Redesigning a minibinder against the cold shock-like protein CspG

CspG belongs to the cold shock family of small proteins that bind single-stranded nucleic acids. The site addressed here was a face of its beta sheet, where exposed aromatic side chains are bordered by charged and polar loops.

The target sequence: MNNGTVKWFNSEKGFGFITNDNGSDDVFVHFSAIVSEGYKSLNEGDKVTFDTEQDPKNSRKLRAANVRVA

The starting design, a helical minibinder of 83 residues: SGELEEESFGLSKDERTIVKGYAQYLSDEYDLSEEQYDELYRFLARLYKREGKGLSPKEFFKRFEKRIEKFVKELKERAKANQ

The predicted pose of the binder on its target:
């Protein structure tokens, strides 16, 4: 589990980037990774918790999973 | 270091995050291969450097959406020819 801050999020297309508070690289987030009973969206500056996952076929495809607004 | 400089295309870390975000988004939407992702990243990085400086992530995509989508469709057509 990681703590991060939403760097930017395009609400029309449903994706953005999260700054990892531990200083590692920023992480791509797709709206489908957001754990919410309501709207699946984020705002710049939101504090979040998340996991990271990697596509086994493409090492450059890292993304956030289980994203929750803290 | 040469790998990092080539991938940067003269963009800052924050600017590369914009380009990388759209490359990953489009790669998901069009189910692009790793090689196609790399081609798309280079296209977007050069486009941002030449014409996108100072634009927000939303503004960059909105302004160039048609050109970006055309390039992605061309990538998909080449992949079909190779399979």
């Amino acid at each position: 589990m990681n703590n991060g801050t939403v760097k930017w999020f395009n609400s029309e297309k449903g994706f953005g980037f999260i700054t990892n508070d531990n200083g590692s690289d920023d992480v791509f987030v797709h709206f489908s990774a957001i754990v919410s009973e309501g709207y699946k969206s984020l705002n710049e500056g939101d504090k979040v918790t998340f996991d990271t996952e990697q596509d086994p076929k493409n090492s450059r495809k890292l993304r956030a999973a289980n994203v929750r607004v803290a | 270091s040469g790998e990092l400089e080539e991938e940067s295309f003269g963009l800052s870390k924050d600017e590369r995050t914009i380009v990388k975000g759209y490359a990953q988004y489009l790669s998901d939407e069009y189910d692009l291969s790793e090689e196609q992702y790399d081609e798309l990243y280079r296209f977007l990085a050069r486009l941002y450097k030449r014409e996108g400086k100072g634009l927000s992530p939303k503004e960059f995509f909105k302004r160039f959406e048609k050109r970006i989508e055309k390039f992605v469709k061309e990538l998909k057509e080449r992949a079909k020819a190779n399979q």

All structures and binding effects described here were computed, and however plausible, none was measured. Each round applied a few changes to the baseline, the best design up to that point.

Round 1 put tyrosine in place of Gly21, which grazed the target's Trp8, Phe15, Phe17 and Phe28, and isoleucine in place of Pro57, which rested on Trp8. The design was predicted to bind worse. Tyr21 reached target residues 26 to 28 and Phe17, but the binder shifted and position 57 lost its contact, suggesting too little room for the ring.

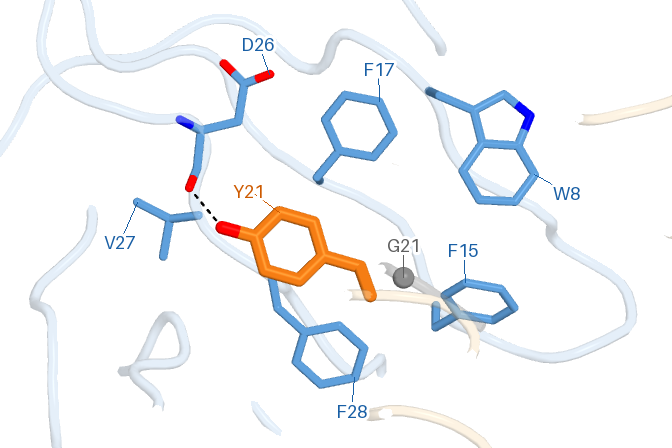
Tyrosine (orange) in place of Gly21 (gray), with target residues in blue, including Trp8, Phe15, Phe17 and Phe28. Dashes in these pictures mark polar contacts in a single prediction; the text counts only contacts that most of the models share.

Round 2 tried glutamine in place of both Tyr25, which lay against the target's Lys13, Phe15 and Phe28, and Glu65, which formed a salt bridge with that lysine. Predicted affinity decreased sharply. No reliable binding arrangement emerged, perhaps because an aromatic contact and a charge pair disappeared together.

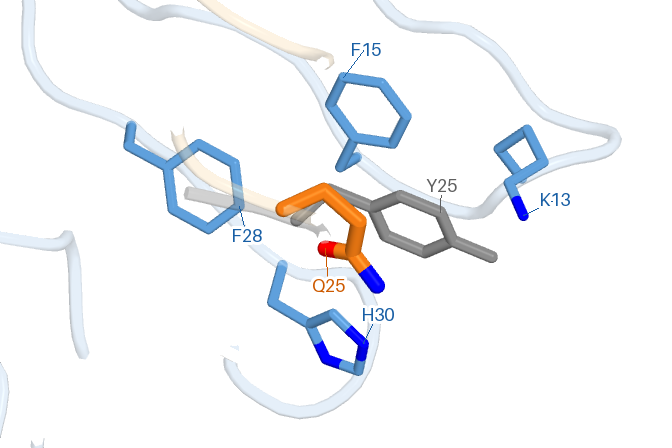
Glutamine in place of Tyr25, beside target Lys13, Phe15 and Phe28.

Round 3 put phenylalanine in place of Tyr22 and isoleucine in place of Gln24. The former had touched target Phe15 and hydrogen-bonded to Asn10; the latter had touched target Phe28 and hydrogen-bonded to the Leu62 backbone. The pair was predicted to be neutral. Those bonds vanished, but the ring contacts survived and Ile24 reached target Lys61, so packing may have compensated.

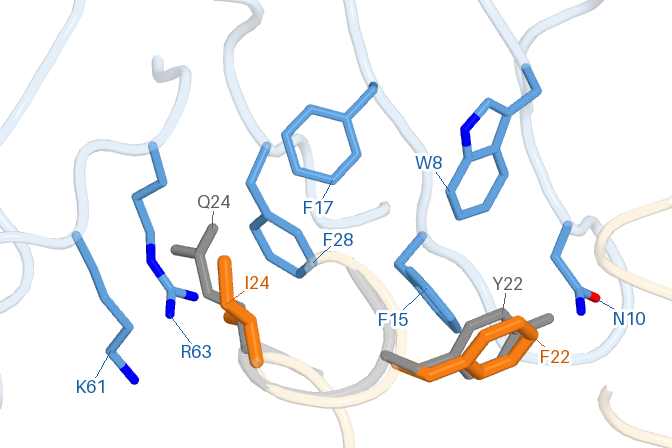
Isoleucine in place of Gln24 and phenylalanine in place of Tyr22, near target Asn10, Phe15 and Phe28.

Round 4 introduced histidine in place of Tyr25, glutamate in place of Asp28 and threonine in place of Lys58. The latter two had formed salt bridges with target Arg63 and Glu12, respectively. Predicted affinity decreased. Glu28 kept its bridge, but His25 lost target Lys13 and Thr58 lost Glu12, either of which could explain the decline.

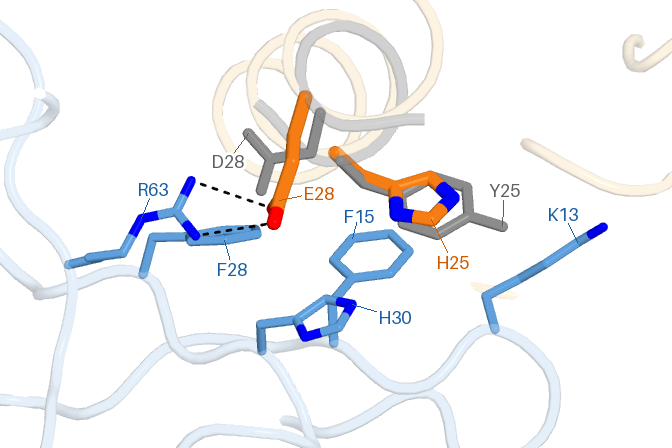
Histidine in place of Tyr25 and glutamate in place of Asp28, near target Phe15, Phe28 and Arg63.

Round 5 put leucine in place of Thr17, which touched target Phe17, along with methionine in place of Gln24 and phenylalanine in place of Tyr25. This design was predicted to bind better and became the baseline. Leu17 spanned the target's Lys7, Phe17 and Asp26, Met24 met its Phe28, and Phe25 covered its Lys13 and Phe15. The binder's Phe61 also settled against target Trp8 and Phe15. Less polar side chains probably suited the exposed rings.

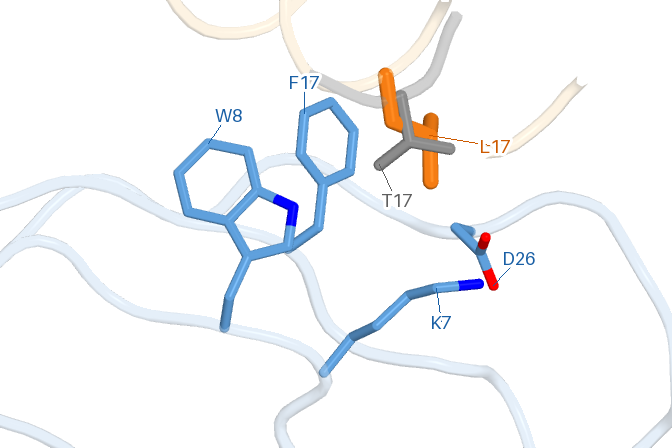
Leucine in place of Thr17, beside target Lys7, Phe17 and Asp26.

Round 6 restored threonine in place of Leu17 and tyrosine in place of Phe25, with alanine in place of Lys80, which lay outside the interface. Predicted affinity was essentially unchanged. Thr17 hydrogen-bonded to target Trp8, and Tyr25 kept the phenylalanine's partners. Unless Ala80 masked a loss, Met24 was the likeliest source of the previous gain.

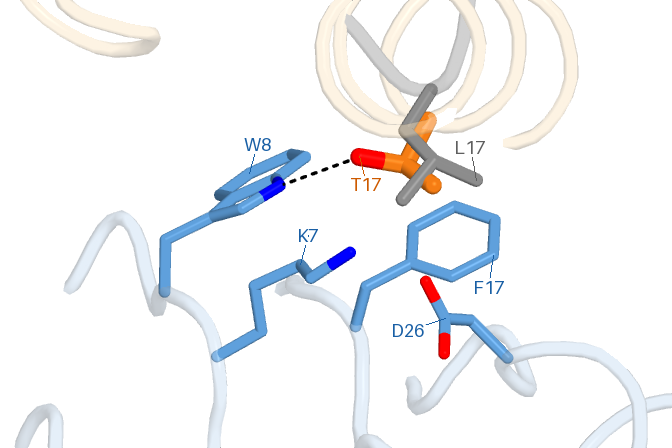
Threonine in place of Leu17, beside target Trp8, Phe17 and Asp26.

Round 7 again put threonine in place of Leu17, now with serine in place of Gly52, which had no lasting target contact, and isoleucine in place of Pro57, on target Trp8. The combination was predicted to be strongly deleterious. Ile57 still reached Trp8, while Thr17 touched only target Asp26. Since threonine had just been tolerated, losing glycine's flexibility or proline's rigidity may have disturbed the binder's shape.

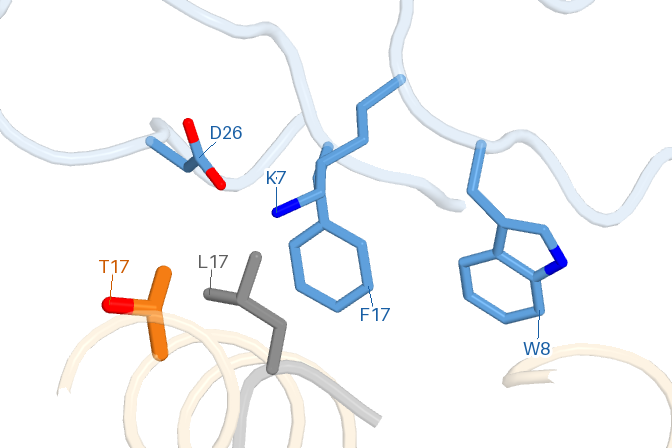
Threonine in place of Leu17, with target Lys7, Trp8, Phe17 and Asp26.

Round 8 tested methionine in place of Gly21, isoleucine in place of Met24 and serine in place of Glu34, which leaned on target Asn58. Predicted affinity fell steeply. Met21 contacted the target's Phe15, Phe17 and Phe28, yet the binder's Leu17, Lys20 and Phe61 all lost contacts. A side chain at position 21 probably wedged the surfaces apart.

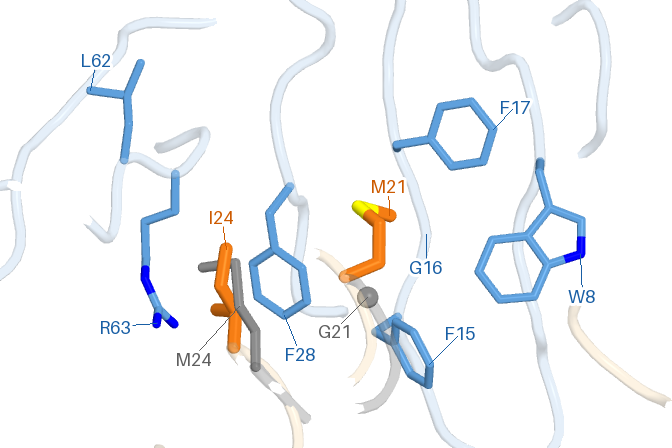
Methionine in place of Gly21 and isoleucine in place of Met24, near target Phe15, Phe17 and Phe28.

Round 9 put asparagine in place of Met24, which sat on target Phe28, tyrosine in place of Phe25, and phenylalanine in place of Tyr37, which touched target Lys61. The variant was predicted to bind worse. Each position kept its partners, so contacts alone gave no explanation, though a short, polar asparagine may cover a ring less well than methionine.

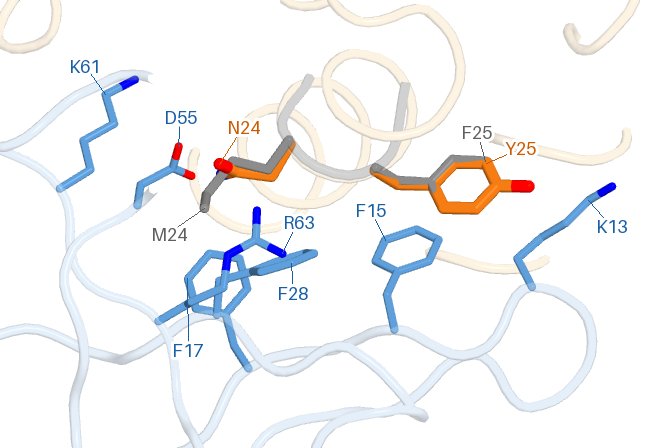
Asparagine in place of Met24 and tyrosine in place of Phe25, near target Lys13, Phe15 and Phe28.

Round 10 combined tryptophan in place of Leu4, off the interface, with histidine in place of Leu17 and isoleucine in place of Gly21, both facing target Phe17. It was predicted to bind far worse. His17 retained only target Asp26, and as Ile21 met the target's phenylalanines, the binder's Lys20 and Phe61 lost aromatic partners. Crowding again seemed likely.

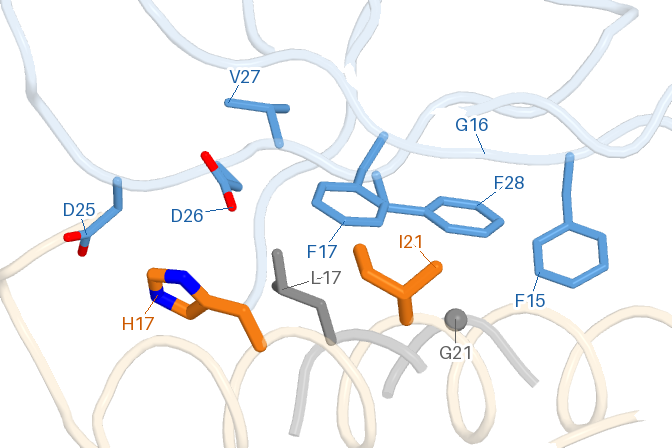
Isoleucine in place of Gly21 and histidine in place of Leu17, near target Phe15, Phe17, Asp26 and Phe28.

Round 11 put proline in place of Glu3, tyrosine in place of Glu34 and leucine in place of Lys49. Only Glu34 had consistently touched the target, at Asn58. Predicted affinity increased, and all three changes were carried forward. Tyr34 kept that contact, and the binder's Tyr22 gained target Lys13. These small differences explained little; effects on the binder's own fold were possible.

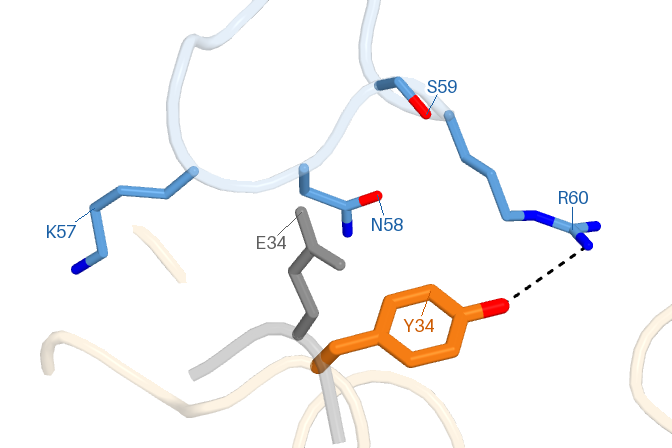
Tyrosine in place of Glu34, beside target Lys57, Asn58 and Arg60.

Round 12 tried tryptophan in place of Met24 and tyrosine in place of Phe25, both on the target's aromatic patch, with serine in place of Tyr34, on its Asn58. The set was predicted to be deleterious. Trp24 added the target's Asp55, Lys61 and Leu62, but Ser34 lost contact and the binder's Phe61 left target Trp8 and Asn10. The larger footprint apparently did not repay those losses.

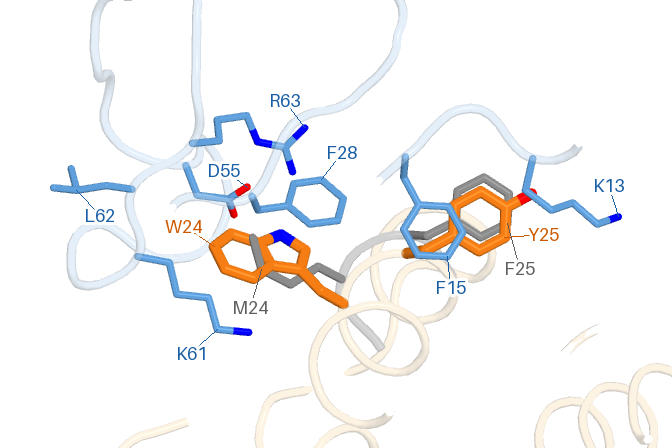
Tryptophan in place of Met24 and tyrosine in place of Phe25, near target Phe15, Phe28, Asp55 and Lys61.

Round 13 put arginine in place of the binder's Lys13, tryptophan in place of Phe25 and tyrosine in place of Lys58. The lysines had only brushed target Asp26 and Asn10, respectively. Predicted affinity decreased. Trp25 added target Phe28 and Tyr58 hydrogen-bonded to target Glu12, but the binder's Phe61 again left Trp8 and Asn10, possibly displaced by the bulkier rings.

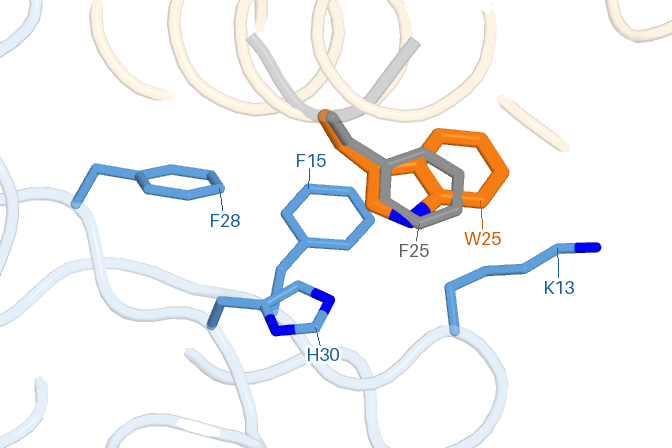
Tryptophan in place of Phe25, beside target Lys13, Phe15 and Phe28.

Round 14 brought glutamine in place of Glu6, off the interface, asparagine in place of Tyr34 and phenylalanine in place of Tyr37. The tyrosines had rested on target Asn58 and Lys61. The changes were predicted to be neutral. Those contacts persisted and Asn34 hydrogen-bonded to the backbone of target Lys57, suggesting a tolerant edge of the interface.

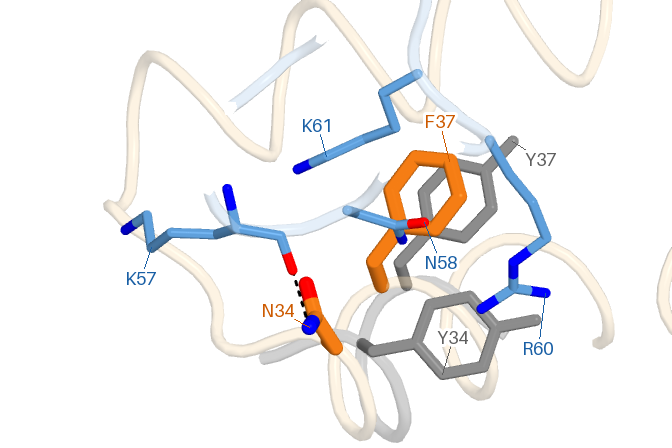
Asparagine in place of Tyr34 and phenylalanine in place of Tyr37, near target Lys57, Asn58 and Lys61.

Round 15 put arginine in place of the binder's lightly engaged Lys13 and Lys58, and alanine in place of Pro57, on target Trp8. The design was predicted to bind worse. The arginines formed salt bridges with target Asp26 and Glu12, and Ala57 still touched Trp8. Exposed charge pairs often contribute little, and perhaps could not offset losing the proline.

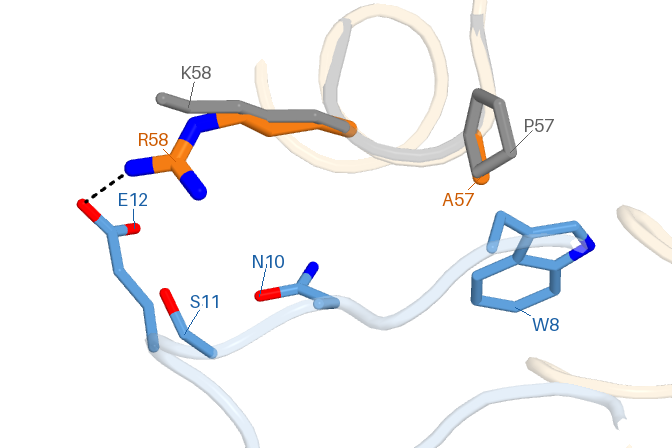
Arginine in place of Lys58 and alanine in place of Pro57, near target Trp8 and Glu12.

Round 16 tested valine in place of Gly21, tyrosine in place of Met24 and leucine in place of Phe61, which lay against target Trp8, Asn10 and Phe15. A large decrease in predicted affinity followed. Val21 pressed on the target's Trp8, Phe15 and Phe17, while Leu61 touched its Lys13 and Phe15. The result fitted a lack of space at position 21, although the other changes could have contributed.

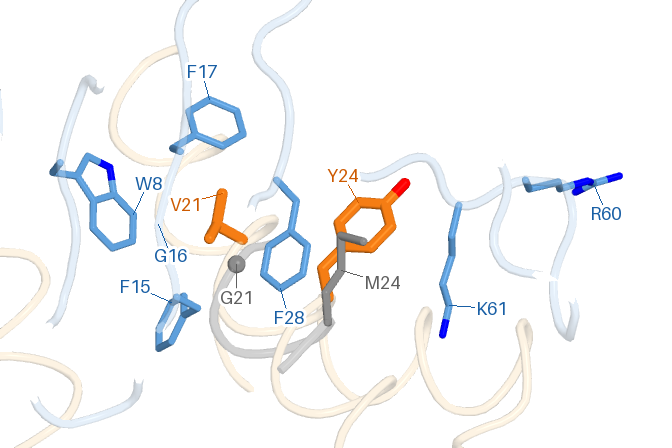
Tyrosine in place of Met24 and valine in place of Gly21, near target Trp8, Phe15, Phe17 and Phe28.

Round 17 put alanine in place of Tyr22, which touched target Lys13 and Phe15, and glutamate in place of Tyr34, on target Asn58. The pair was predicted to be beneficial and entered the baseline. Ala22 only skimmed Phe15, Glu34 kept Asn58, and the binder's Phe61 lost target Trp8 and Asn10, so those contacts were evidently dispensable here. The contacts did not explain the gain, though alanine may have eased crowding or favored the helix.

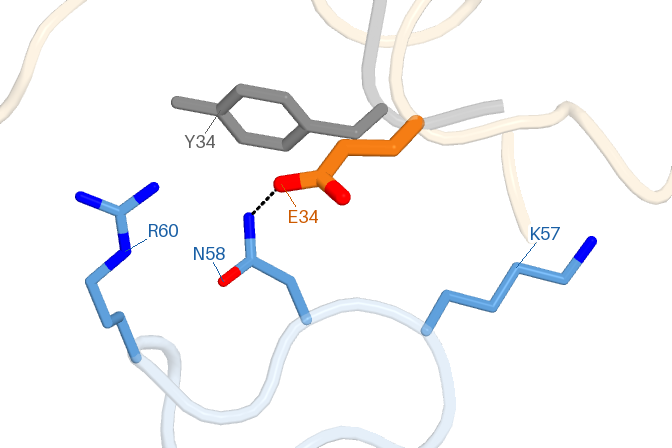
Glutamate in place of Tyr34, beside target Lys57, Asn58 and Arg60.

Round 18 tried proline in place of Gly2 and isoleucine in place of Lys76, neither in regular contact with the target. Predicted affinity stayed about level. The new residues also remained off the interface, which probably explained the indifference.

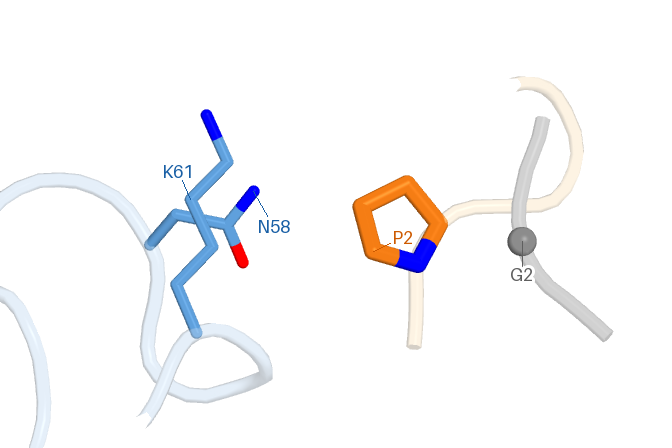
Proline in place of Gly2, with target Asn58 and Lys61.

Round 19 put glutamate in place of Ser8 and arginine in place of Lys70, both outside the interface. The variant was predicted to bind about as well as the baseline. Neither new residue engaged the target, and a salt bridge gained between the binder's Lys58 and target Glu12 brought no apparent benefit.

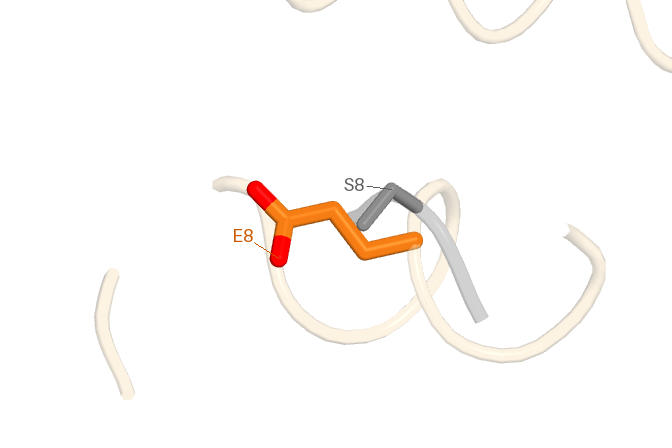
Glutamate in place of Ser8, with no target residue near enough to show.

The best design overall came from round 17 and was predicted to bind far better than the start. It carried proline in place of Glu3, leucine in place of Thr17, alanine in place of Tyr22, methionine in place of Gln24, phenylalanine in place of Tyr25 and leucine in place of Lys49.

Its sequence: SGPLEEESFGLSKDERLIVKGAAMFLSDEYDLSEEQYDELYRFLARLYLREGKGLSPKEFFKRFEKRIEKFVKELKERAKANQ

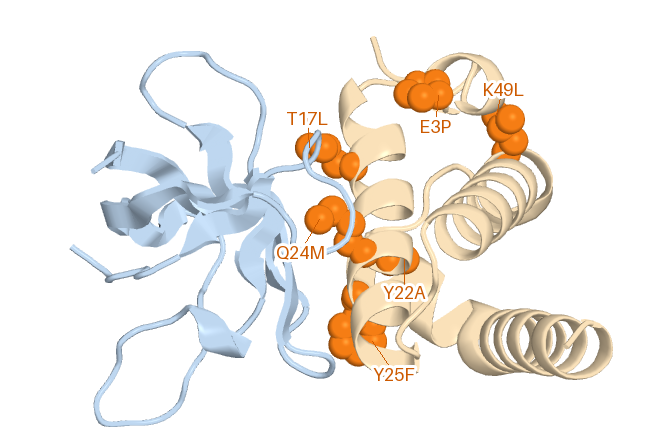
The final complex, with the target pale blue, the binder pale orange and side chains that differ from the start as orange spheres.

The predictions favored a binder that laid a largely nonpolar face of its second helix across the target's aromatic patch. That meant leucine at 17 over target Phe17, methionine at 24 on target Phe28, and phenylalanine at 25 against target Lys13 and Phe15, although threonine at 17 and tyrosine at 25 were tolerated together. Between them sat glycine at 21, while position 22 needed no ring. From the fourth helix, Pro57 covered target Trp8 and Phe61 met target Lys13 and Phe15. Around this core, the binder's Asp14, Asp28, Asp31 and Glu65 paired with the target's Lys7, Arg63, Lys57 and Lys13, respectively, though their separate contributions were untested.

The predictions disfavored every design that replaced Gly21 or Pro57, as well as those with glutamine, histidine or tryptophan at 25, or asparagine or a large aromatic residue at 24. Because these changes came in groups, individual blame remained an inference. Extra contacts and salt bridges did not reliably raise predicted affinity; the favored surface had moderately sized hydrophobic side chains and left room for the helix to lie close to the target's rings.